# A nanobody against a DUF433 domain-containing protein

The target is a DUF433 domain-containing protein from the Terrabacteria group.

Target sequence: MPLPWIEKSQPEWNFLVSRPHKWRKQLYIKGTKIPASTVWSGTRTNKLTPEEAAENWDIPLKAVLEAIKYCEQNRDLLKMEALEERHLLEAAGIICEPEDSH

Starting nanobody, numbered sequentially rather than by an antibody scheme: QVQLQESGGGLVQAGGSLRLSCTASGRTIGDYWMGWFRQAPGKDREFVAAIFWSFGITDNAGSVKGRFTISRDNAKNTVYLQMNSLKPEDTAVYYCAAKRESYDNPDKYEAYWGQGTQVTVSS

The predicted pose of the binder on its target:
């Protein structure tokens, strides 16, 4: 299904939406498949200002600000999702085998 | 996309220590499980250790637990593997990797690999 057709608006967020996902429960940047945590973590690791981050992901500045606020409010959820992803990567054998980047 | 460069491999006597480094670049490195895999000649490649960049959550293979420590330095975008109490069976090419679930297709995974660095542990 196209991404915009499966988004659900959230009352307190103008630029964050929920999307159906097998295990990820965090919110996403509206109109994209980009999780809020991607913007939050990428901004931190690349030492970007929010304005630079908005340019980097081609999203509104207000979406960046919402992603940061949301992620700081939900750090426990984001940590739990990282642990779930690790488990799934191991179970899929993806951690155990190096592949070419092809 | 993510680019990875390993360093720190070499020759060391059994019981010794070595620290591997993997410098990463890419706008999304915070999303990745970063880690080390190794492959000895004639053997399958095996998982060694991993860290989730954003929260520093780590995992180690049982064979290296207590001897190897994975860590990160956010300022240098670098993941380290501190290898202590080295044994001849630790001899292998060590590969840095970055892996995550694909955003576009949750049944697919992205992986990026370094070129590898040789670790040789002599008796």
């Amino acid at each position: 299904m196209p991404l915009p057709w499966i988004e659900k608006s959230q009352p307190e967020w103008n630029f964050l939406v929920s999307r159906p996902h097998k295990w990820r429960k965090q919110l996403y940047i509206k109109g994209t498949k980009i999780p809020a945590s991607t913007v939050w973590s990428g901004t931190r690791t690349n030492k970007l200002t929010p304005e630079e981050a908005a340019e980097n992901w081609d999203i509104p500045l207000k979406a960046v600000l919402e992603a940061i606020k949301y992620c700081e409010q939900n750090r426990d959820l984001l940590k739990m999702e990282a642990l779930e992803e690790r488990h799934l990567l191991e179970a899929a054998g993806i951690i155990c085998e190096p592949e070419d980047s092809h | 996309q993510v680019q990875l460069q390993e360093s720190g491999g070499g020759l060391v006597q059994a019981g010794g220590s070595l620290r591997l480094s993997c410098t990463a670049s890419g706008r999304t490195i915070g999303d990745y499980w970063m880690g080390w895999f190794r492959q000895a000649p004639g053997k399958d490649r095996e998982f060694v250790a991993a860290i989730f960049w954003s929260f520093g959550i780590t995992d180690n293979a049982g064979s290296v637990k207590g001897r190897f420590t994975i860590s990160r330095d956010n300022a240098k975008n670098t993941v380290y593997l501190q290898m202590n109490s080295l044994k001849p069976e630790d001899t292998a090419v060590y590969y840095c990797a970055a892996k995550r679930e694909s955003y576009d297709n949750p049944d697919k995974y992205e992986a990026y690999w370094g070129q590898g660095t040789q670790v040789t542990v002599s008796s």

All structures and binding outcomes described here are computational predictions, not experimental measurements.

## Step 1: I29L+S54T+R100H

In the binder's CDR1, I29 rests against target T45. S54 in CDR2 grazes target W40, S41 and R44, while R100 in CDR3 brushes target E85 and L89.

The variant ranks lower than the starting design, which remains the running best. It cannot be placed reliably on the target, so neither the cause nor the responsible change is known.

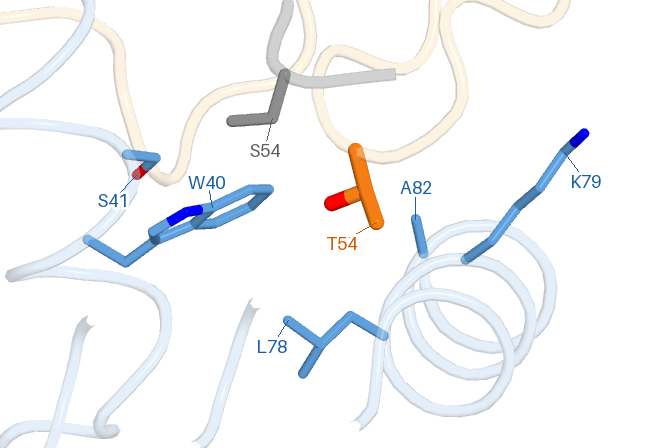
S54T overlaid on the earlier pose near target W40, S41 and L78, with the old side chain gray, the new one orange and target residues blue. These views use one predicted model apiece and draw its polar contacts as dashes; only those that persist from model to model count as bonds in the text.

## Step 2: G30L+F52L+Y112N

Binder G30 in CDR1 lies just within reach of target S41 and T45, and F52 in CDR2 sits against target A82. Binder Y112 has no lasting partner on the target.

The calculation disfavors the combination. Its binding geometry is uncertain. Crowding at position 30 or a poorer fit at 52 could each contribute.

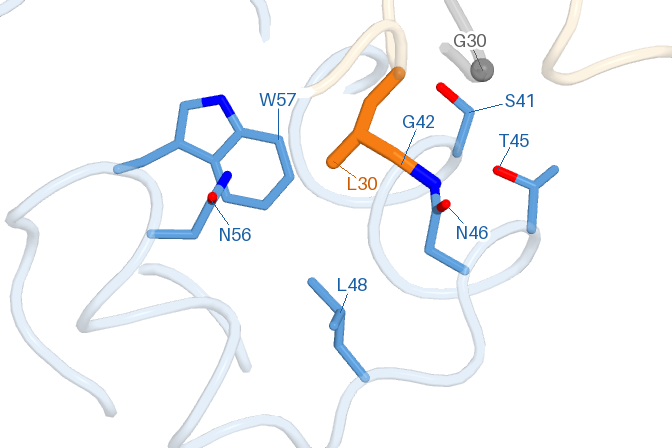
G30L beside target S41, G42, T45 and N46.

## Step 3: N105D

N105, in the binder's CDR3, makes no persistent contact with the target.

Aspartate is predicted to be tolerated, ranking about level with the running best, and is not kept. It too stays clear of the target, which probably explains why the added charge matters little. Elsewhere, binder T28 and P106 meet target W57 and H21, respectively, and binder D31 loses its hydrogen bond to target S41.

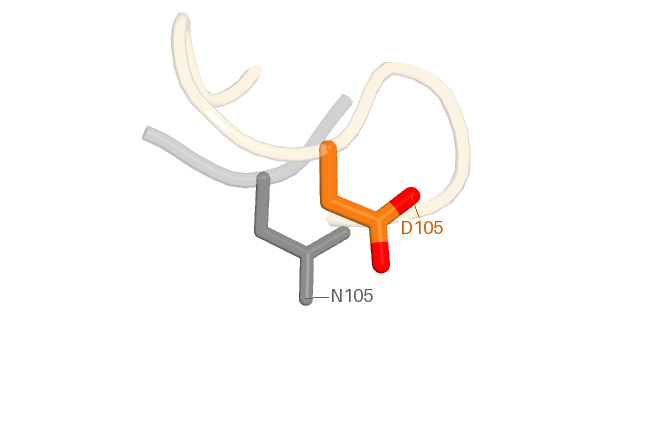
N105D, with no target residue close enough to be drawn.

## Step 4: D31E+F55I+Y109G

Binder D31 in CDR1 hydrogen-bonds to target T38 and S41. F55 in CDR2 nestles among target W40, R75, L78 and K79, and Y109 in CDR3 covers target L89, A92 and I94.

Together the changes are predicted to be severely damaging. No dependable complex emerges. Removing aromatic rings from separate patches plausibly costs much nonpolar contact, though the individual effects cannot be separated.

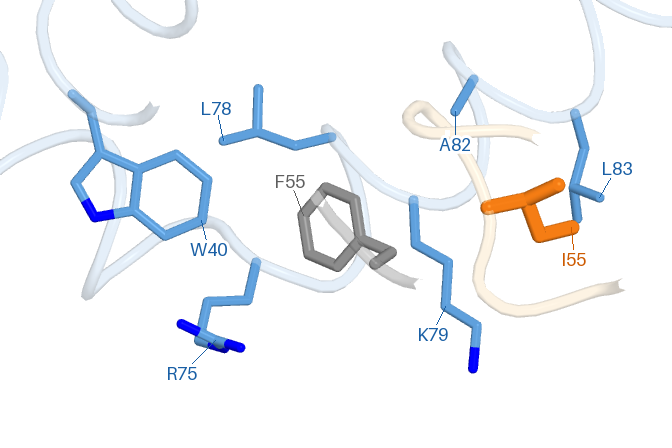
F55I overlaid on the earlier pose among target W40, R75, L78 and K79.

## Step 5: I29V+R100S+Y103I

Binder I29 touches target T45, and R100 skims target E85 and L89. Y103 in CDR3 lies against target P35 and hydrogen-bonds to target T38.

This variant ranks far lower than the running best. Its placement is unresolved. Isoleucine offers neither the ring nor the hydroxyl of Y103, a possible cause, but the accompanying changes may also matter.

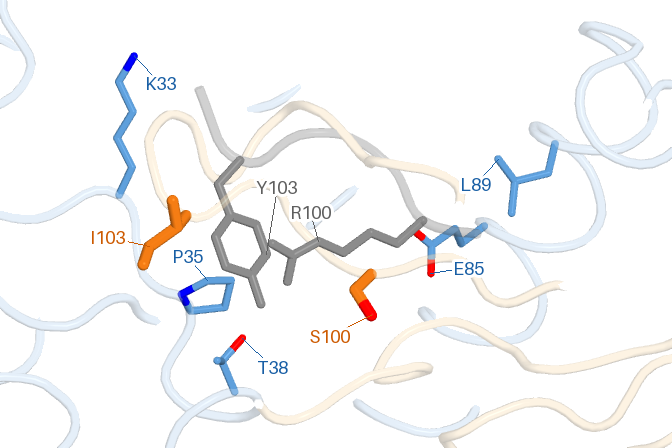
Y103I+R100S overlaid on the earlier pose near target P35, T38, E85 and L89.

## Step 6: W33R

W33 in the binder's CDR1 spreads across target A82, E85, R86 and L89, and hydrogen-bonds to the backbone of A82.

Arginine is expected to reduce affinity. The new contacts cannot be modelled with confidence. A flexible cation is probably a poor substitute for a broad indole lying along a helix, especially beside the positive target R86.

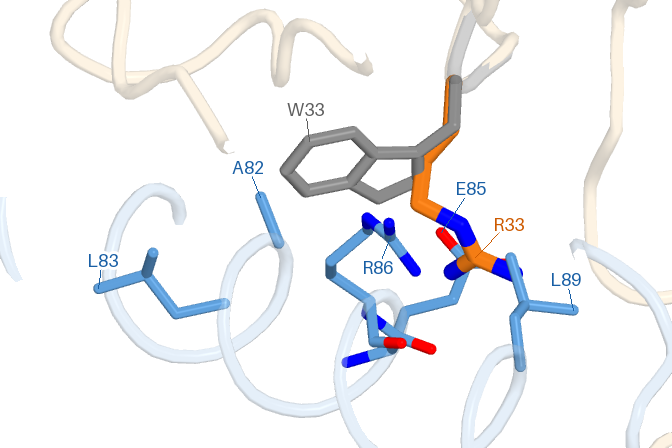
W33R overlaid on the earlier pose beside target A82, E85, R86 and L89.

## Step 7: K99F

Binder K99 in CDR3 hydrogen-bonds to the backbone of target I94 and leans on target I95.

Phenylalanine is favored by the calculation, and the variant becomes the running best. F99 gives up the hydrogen bond, keeps contact with I95 and reaches target L89. These aliphatic neighbors likely suit a nonpolar ring better than a charged amine. The predicted gain comes despite binder D31 losing its bond to target S41, and binder I57 its contact with target L83.

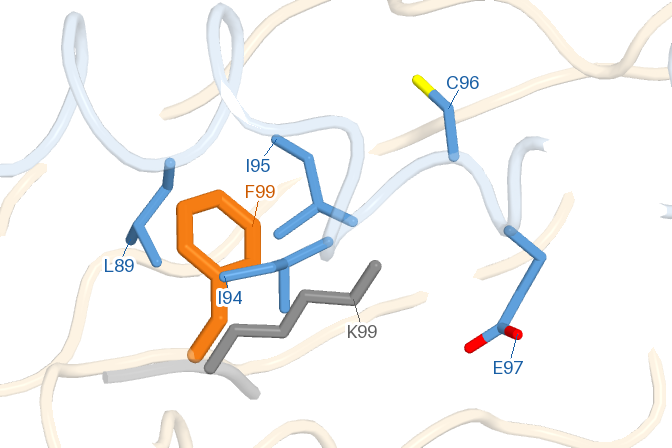
K99F beside target L89, I94 and I95.

## Step 8: G30Q

In the running best, now carrying K99F, binder G30 makes only glancing contact with target S41 and T45.

The calculation strongly disfavors glutamine. It yields no trustworthy binding arrangement. There may be little room for a side chain here, or CDR1 may need a backbone shape that glycine adopts most easily.

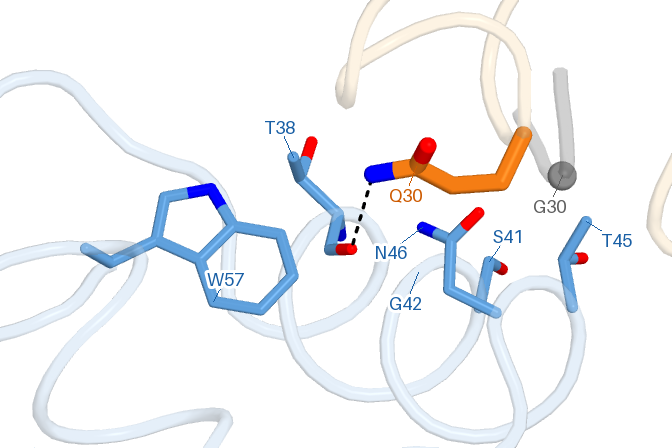
G30Q near target S41, G42 and T45.

## Step 9: D31A

Binder D31 sits against target T38 and forms a hydrogen bond with it.

The alanine variant ranks lower. A31 still touches T38, but the hydrogen bond is gone, which probably accounts for the decline. Added contacts of binder W33 with target E85 and binder I57 with target L83 do not make up the difference.

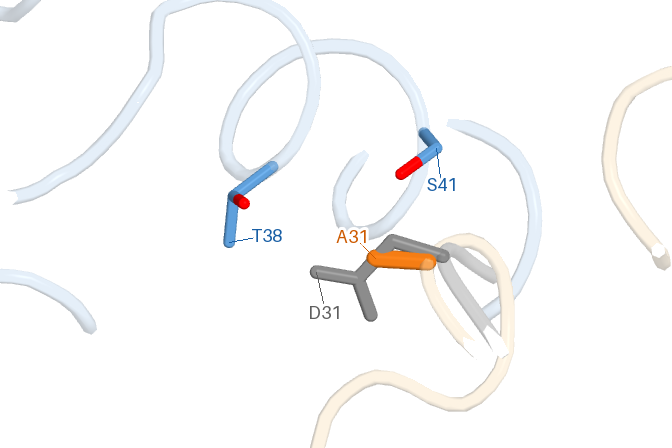
D31A beside target T38 and S41.

## Step 10: D31H

The same binder aspartate, hydrogen-bonded to target T38 in the running best, now becomes histidine.

This change is expected to reduce affinity sharply. The model settles on no reliable orientation. Although histidine can form hydrogen bonds, its ring may lack the geometry or charge that lets a short carboxylate fit here.

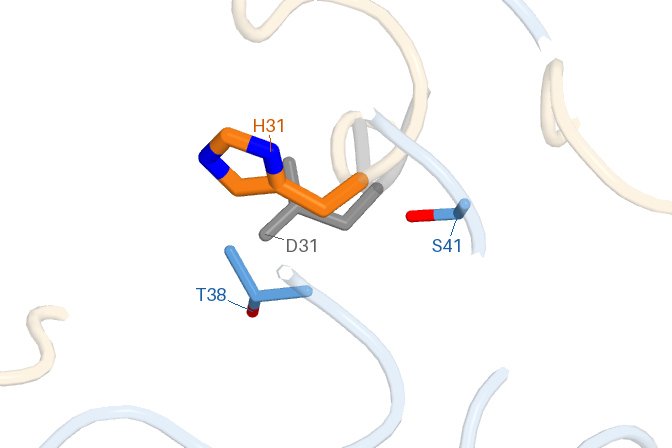
D31H beside target T38 and S41.

## Step 11: D107R

D107 in the binder's CDR3 forms a salt bridge with K22 in a target loop.

Reversing the charge is predicted to be damaging. R107 finds no stable contact with the target. The likely reason is electrostatic, since the lysine loses its partner and gains a neighbor of like charge.

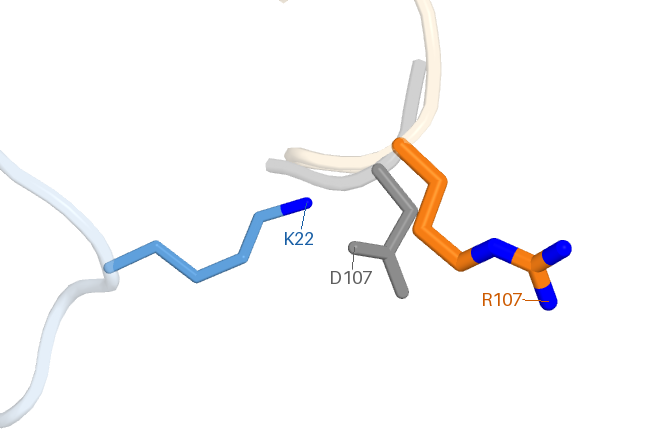
D107R near target K22.

## Step 12: D31S+F55Q+D107Q

Binder D31 bonds to target T38, F55 fits among target W40, R75, L78 and K79, and D107 pairs with target K22.

The set ranks far below the running best. Its contacts are too uncertain to describe. Neutral glutamine cannot preserve a salt bridge at 107 or an aromatic surface at 55, and serine has less reach at 31, so several losses may add up.

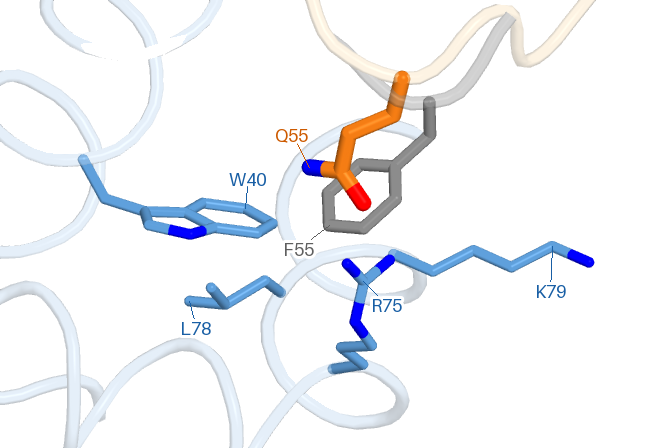
F55Q among target W40, R75, L78 and K79.

## Step 13: S54G

Binder S54 lies at the fringe of target W40, S41 and R44.

Glycine is disfavored by the calculation. Its backbone gains a hydrogen bond to target R44, while binder R45 meets target P98 and binder I57 meets target L83. However, the neighboring binder F55 loses contact with target R75. A more flexible CDR2 may seat that ring less well, outweighing the new bond.

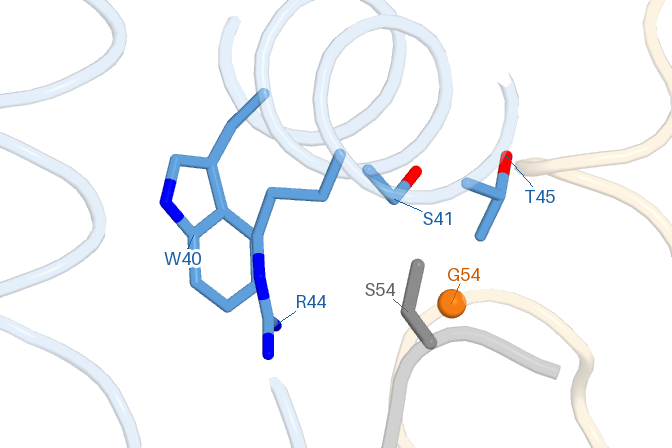
S54G near target W40, S41, R44 and T45.

## Step 14: F52Y+S54L+E101P

Binder F52 contacts target A82, and S54 lightly touches target W40, S41 and R44. E101 in CDR3 forms a salt bridge with target R24, hydrogen-bonds to target H21 and rests on target W23. Its backbone also bonds to target E85.

The combination is expected to reduce affinity. Y52 retains the A82 contact and L54 presses against W40 and S41, but P101 merely rests against E85. Binder W33 loses its hold on target A82, and binder F55 parts from target R75. Proline lacks both a carboxylate and a backbone NH, which may explain the lost polar contacts, though its share of the outcome is unknown.

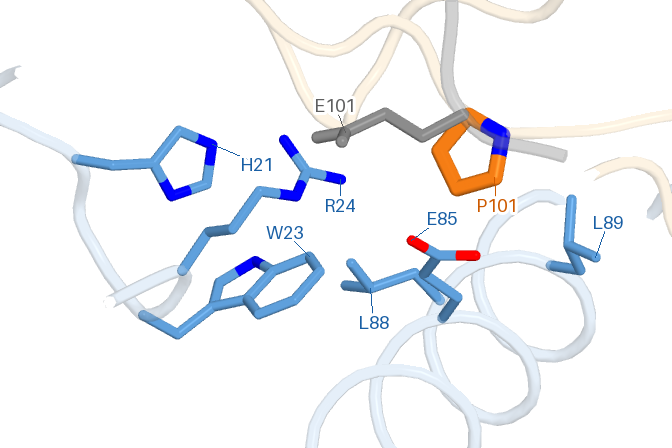
E101P amid target H21, W23, R24 and E85.

## Step 15: W33E+D59Q+D104Y

In the running best, binder W33 lies along target A82, L83 and R86 and bonds to the A82 backbone. D59 in CDR2 forms a salt bridge with target R86, and D104 in CDR3 grazes target K33.

These changes are predicted to be highly damaging. No convincing bound structure results. Losing the indole and the salt bridge together could loosen the grip on the target helix that both engage.

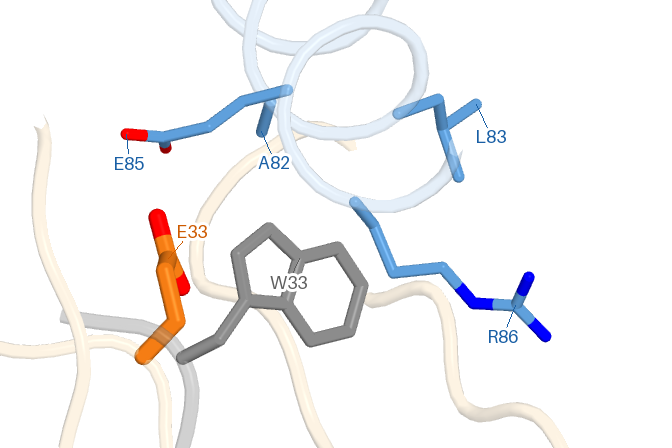
W33E overlaid on the earlier pose beside target A82, L83, E85 and R86.

## Step 16: G30S

Binder G30, in marginal contact with target S41 and T45, receives a small polar side chain.

Serine ranks lower than glycine. Yet S30 fits against S41 and T45 and hydrogen-bonds to S41 and the backbone of target G42. These contacts do not explain the result, and a cost in loop conformation or in burying the hydroxyl is possible.

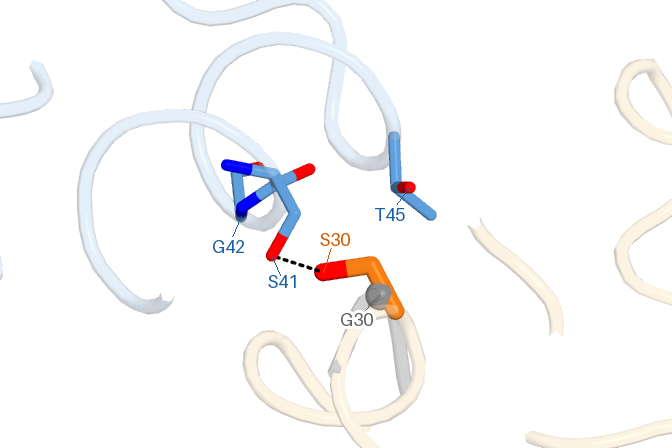
G30S beside target S41, G42 and T45.

## Step 17: P106T

P106 in the binder's CDR3 only brushes target H21.

Threonine leaves the ranking essentially unchanged and is not carried forward. T106 makes no lasting target contact, while binder N105 now meets H21. This part of the loop seems able to trade minor contacts at little cost.

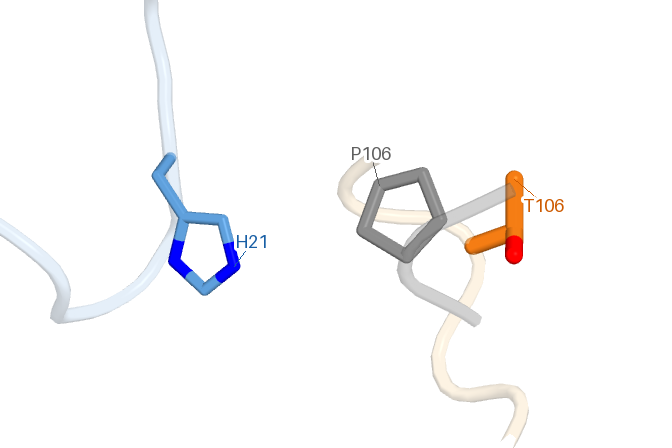
P106T near target H21.

## Step 18: S54A+E101Y+S102T

Binder S54 skims target W40, S41 and R44. Binder E101 engages target H21, W23 and E85 and pairs with target R24, whereas its CDR3 neighbor S102 has no steady partner.

The combination is expected to enhance affinity and becomes the running best. A54 keeps the same light contacts as serine. Y101 gives up the salt bridge and the bond to H21 but lies against target W23, E85, L88 and L89. It retains its backbone bond to E85 and adds a hydrogen bond to the backbone of L88.

The backbones of binder T102 and Y103 now bond to target R24, and that of Y103 also to target Y28. Binder W33 gains contact with target E85, while binder D31 keeps only its hydrogen bond to target T38. Broader aromatic contact and a better anchored CDR3 plausibly outweigh the lost ion pair, but no single change can be credited.

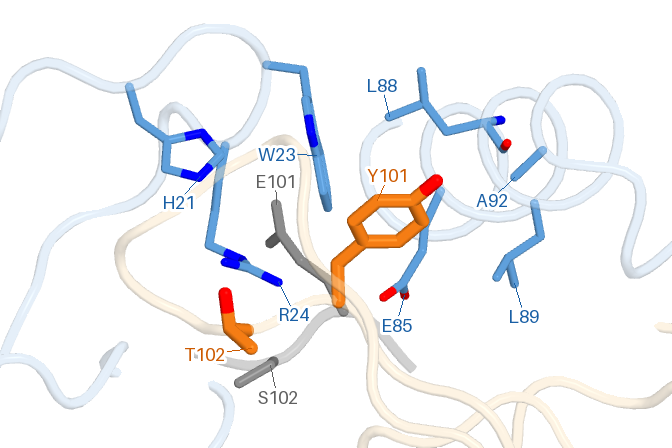
E101Y+S102T among target W23, R24, E85, L88 and L89.

## The resulting design

The best design overall carries S54A+K99F+E101Y+S102T and ranks far higher than the start. Its interface is predicted with moderate confidence.

Final sequence: QVQLQESGGGLVQAGGSLRLSCTASGRTIGDYWMGWFRQAPGKDREFVAAIFWAFGITDNAGSVKGRFTISRDNAKNTVYLQMNSLKPEDTAVYYCAAFRYTYDNPDKYEAYWGQGTQVTVSS

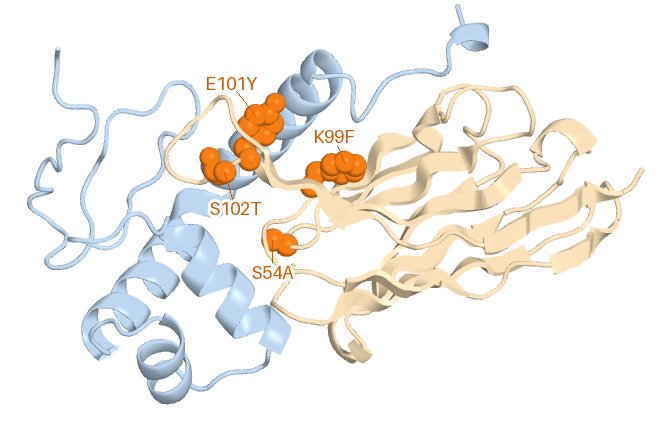
The whole final complex, with the target pale blue, the binder pale orange and the side chains of S54A+K99F+E101Y+S102T as orange spheres.

## What the predictions favor against this target

The predictions favor aromatic side chains over the target's helix around A82 to L89 and the loop that follows. Binder W33 and F52 meet the helix, F99 and Y109 cover target L89 and I94, and Y101 spans target W23, L88 and L89. Binder F55 occupies the patch around target W40 and L78, and Y103 engages target P35 and T38. Single changes support the rings at 33 and 99, while the evidence for the rest comes from contacts and combined changes.

Short acidic side chains suit the polar partners, with binder D31 facing target T38 and binder D107 facing target K22. Binder D59 and D104 form modelled salt bridges with target R86 and K33, though neither is tested alone.

Glycine is preferred at binder position 30, and serine or alanine fits at 54, where glycine is disfavored. Positions 105 and 106 tolerate the changes tried. The calculations argue against adding a side chain at 30, replacing D31, reversing the charge at 107, or exchanging interface rings for smaller or charged groups. A new hydrogen bond alone, as at 30 and 54, does not ensure a predicted gain.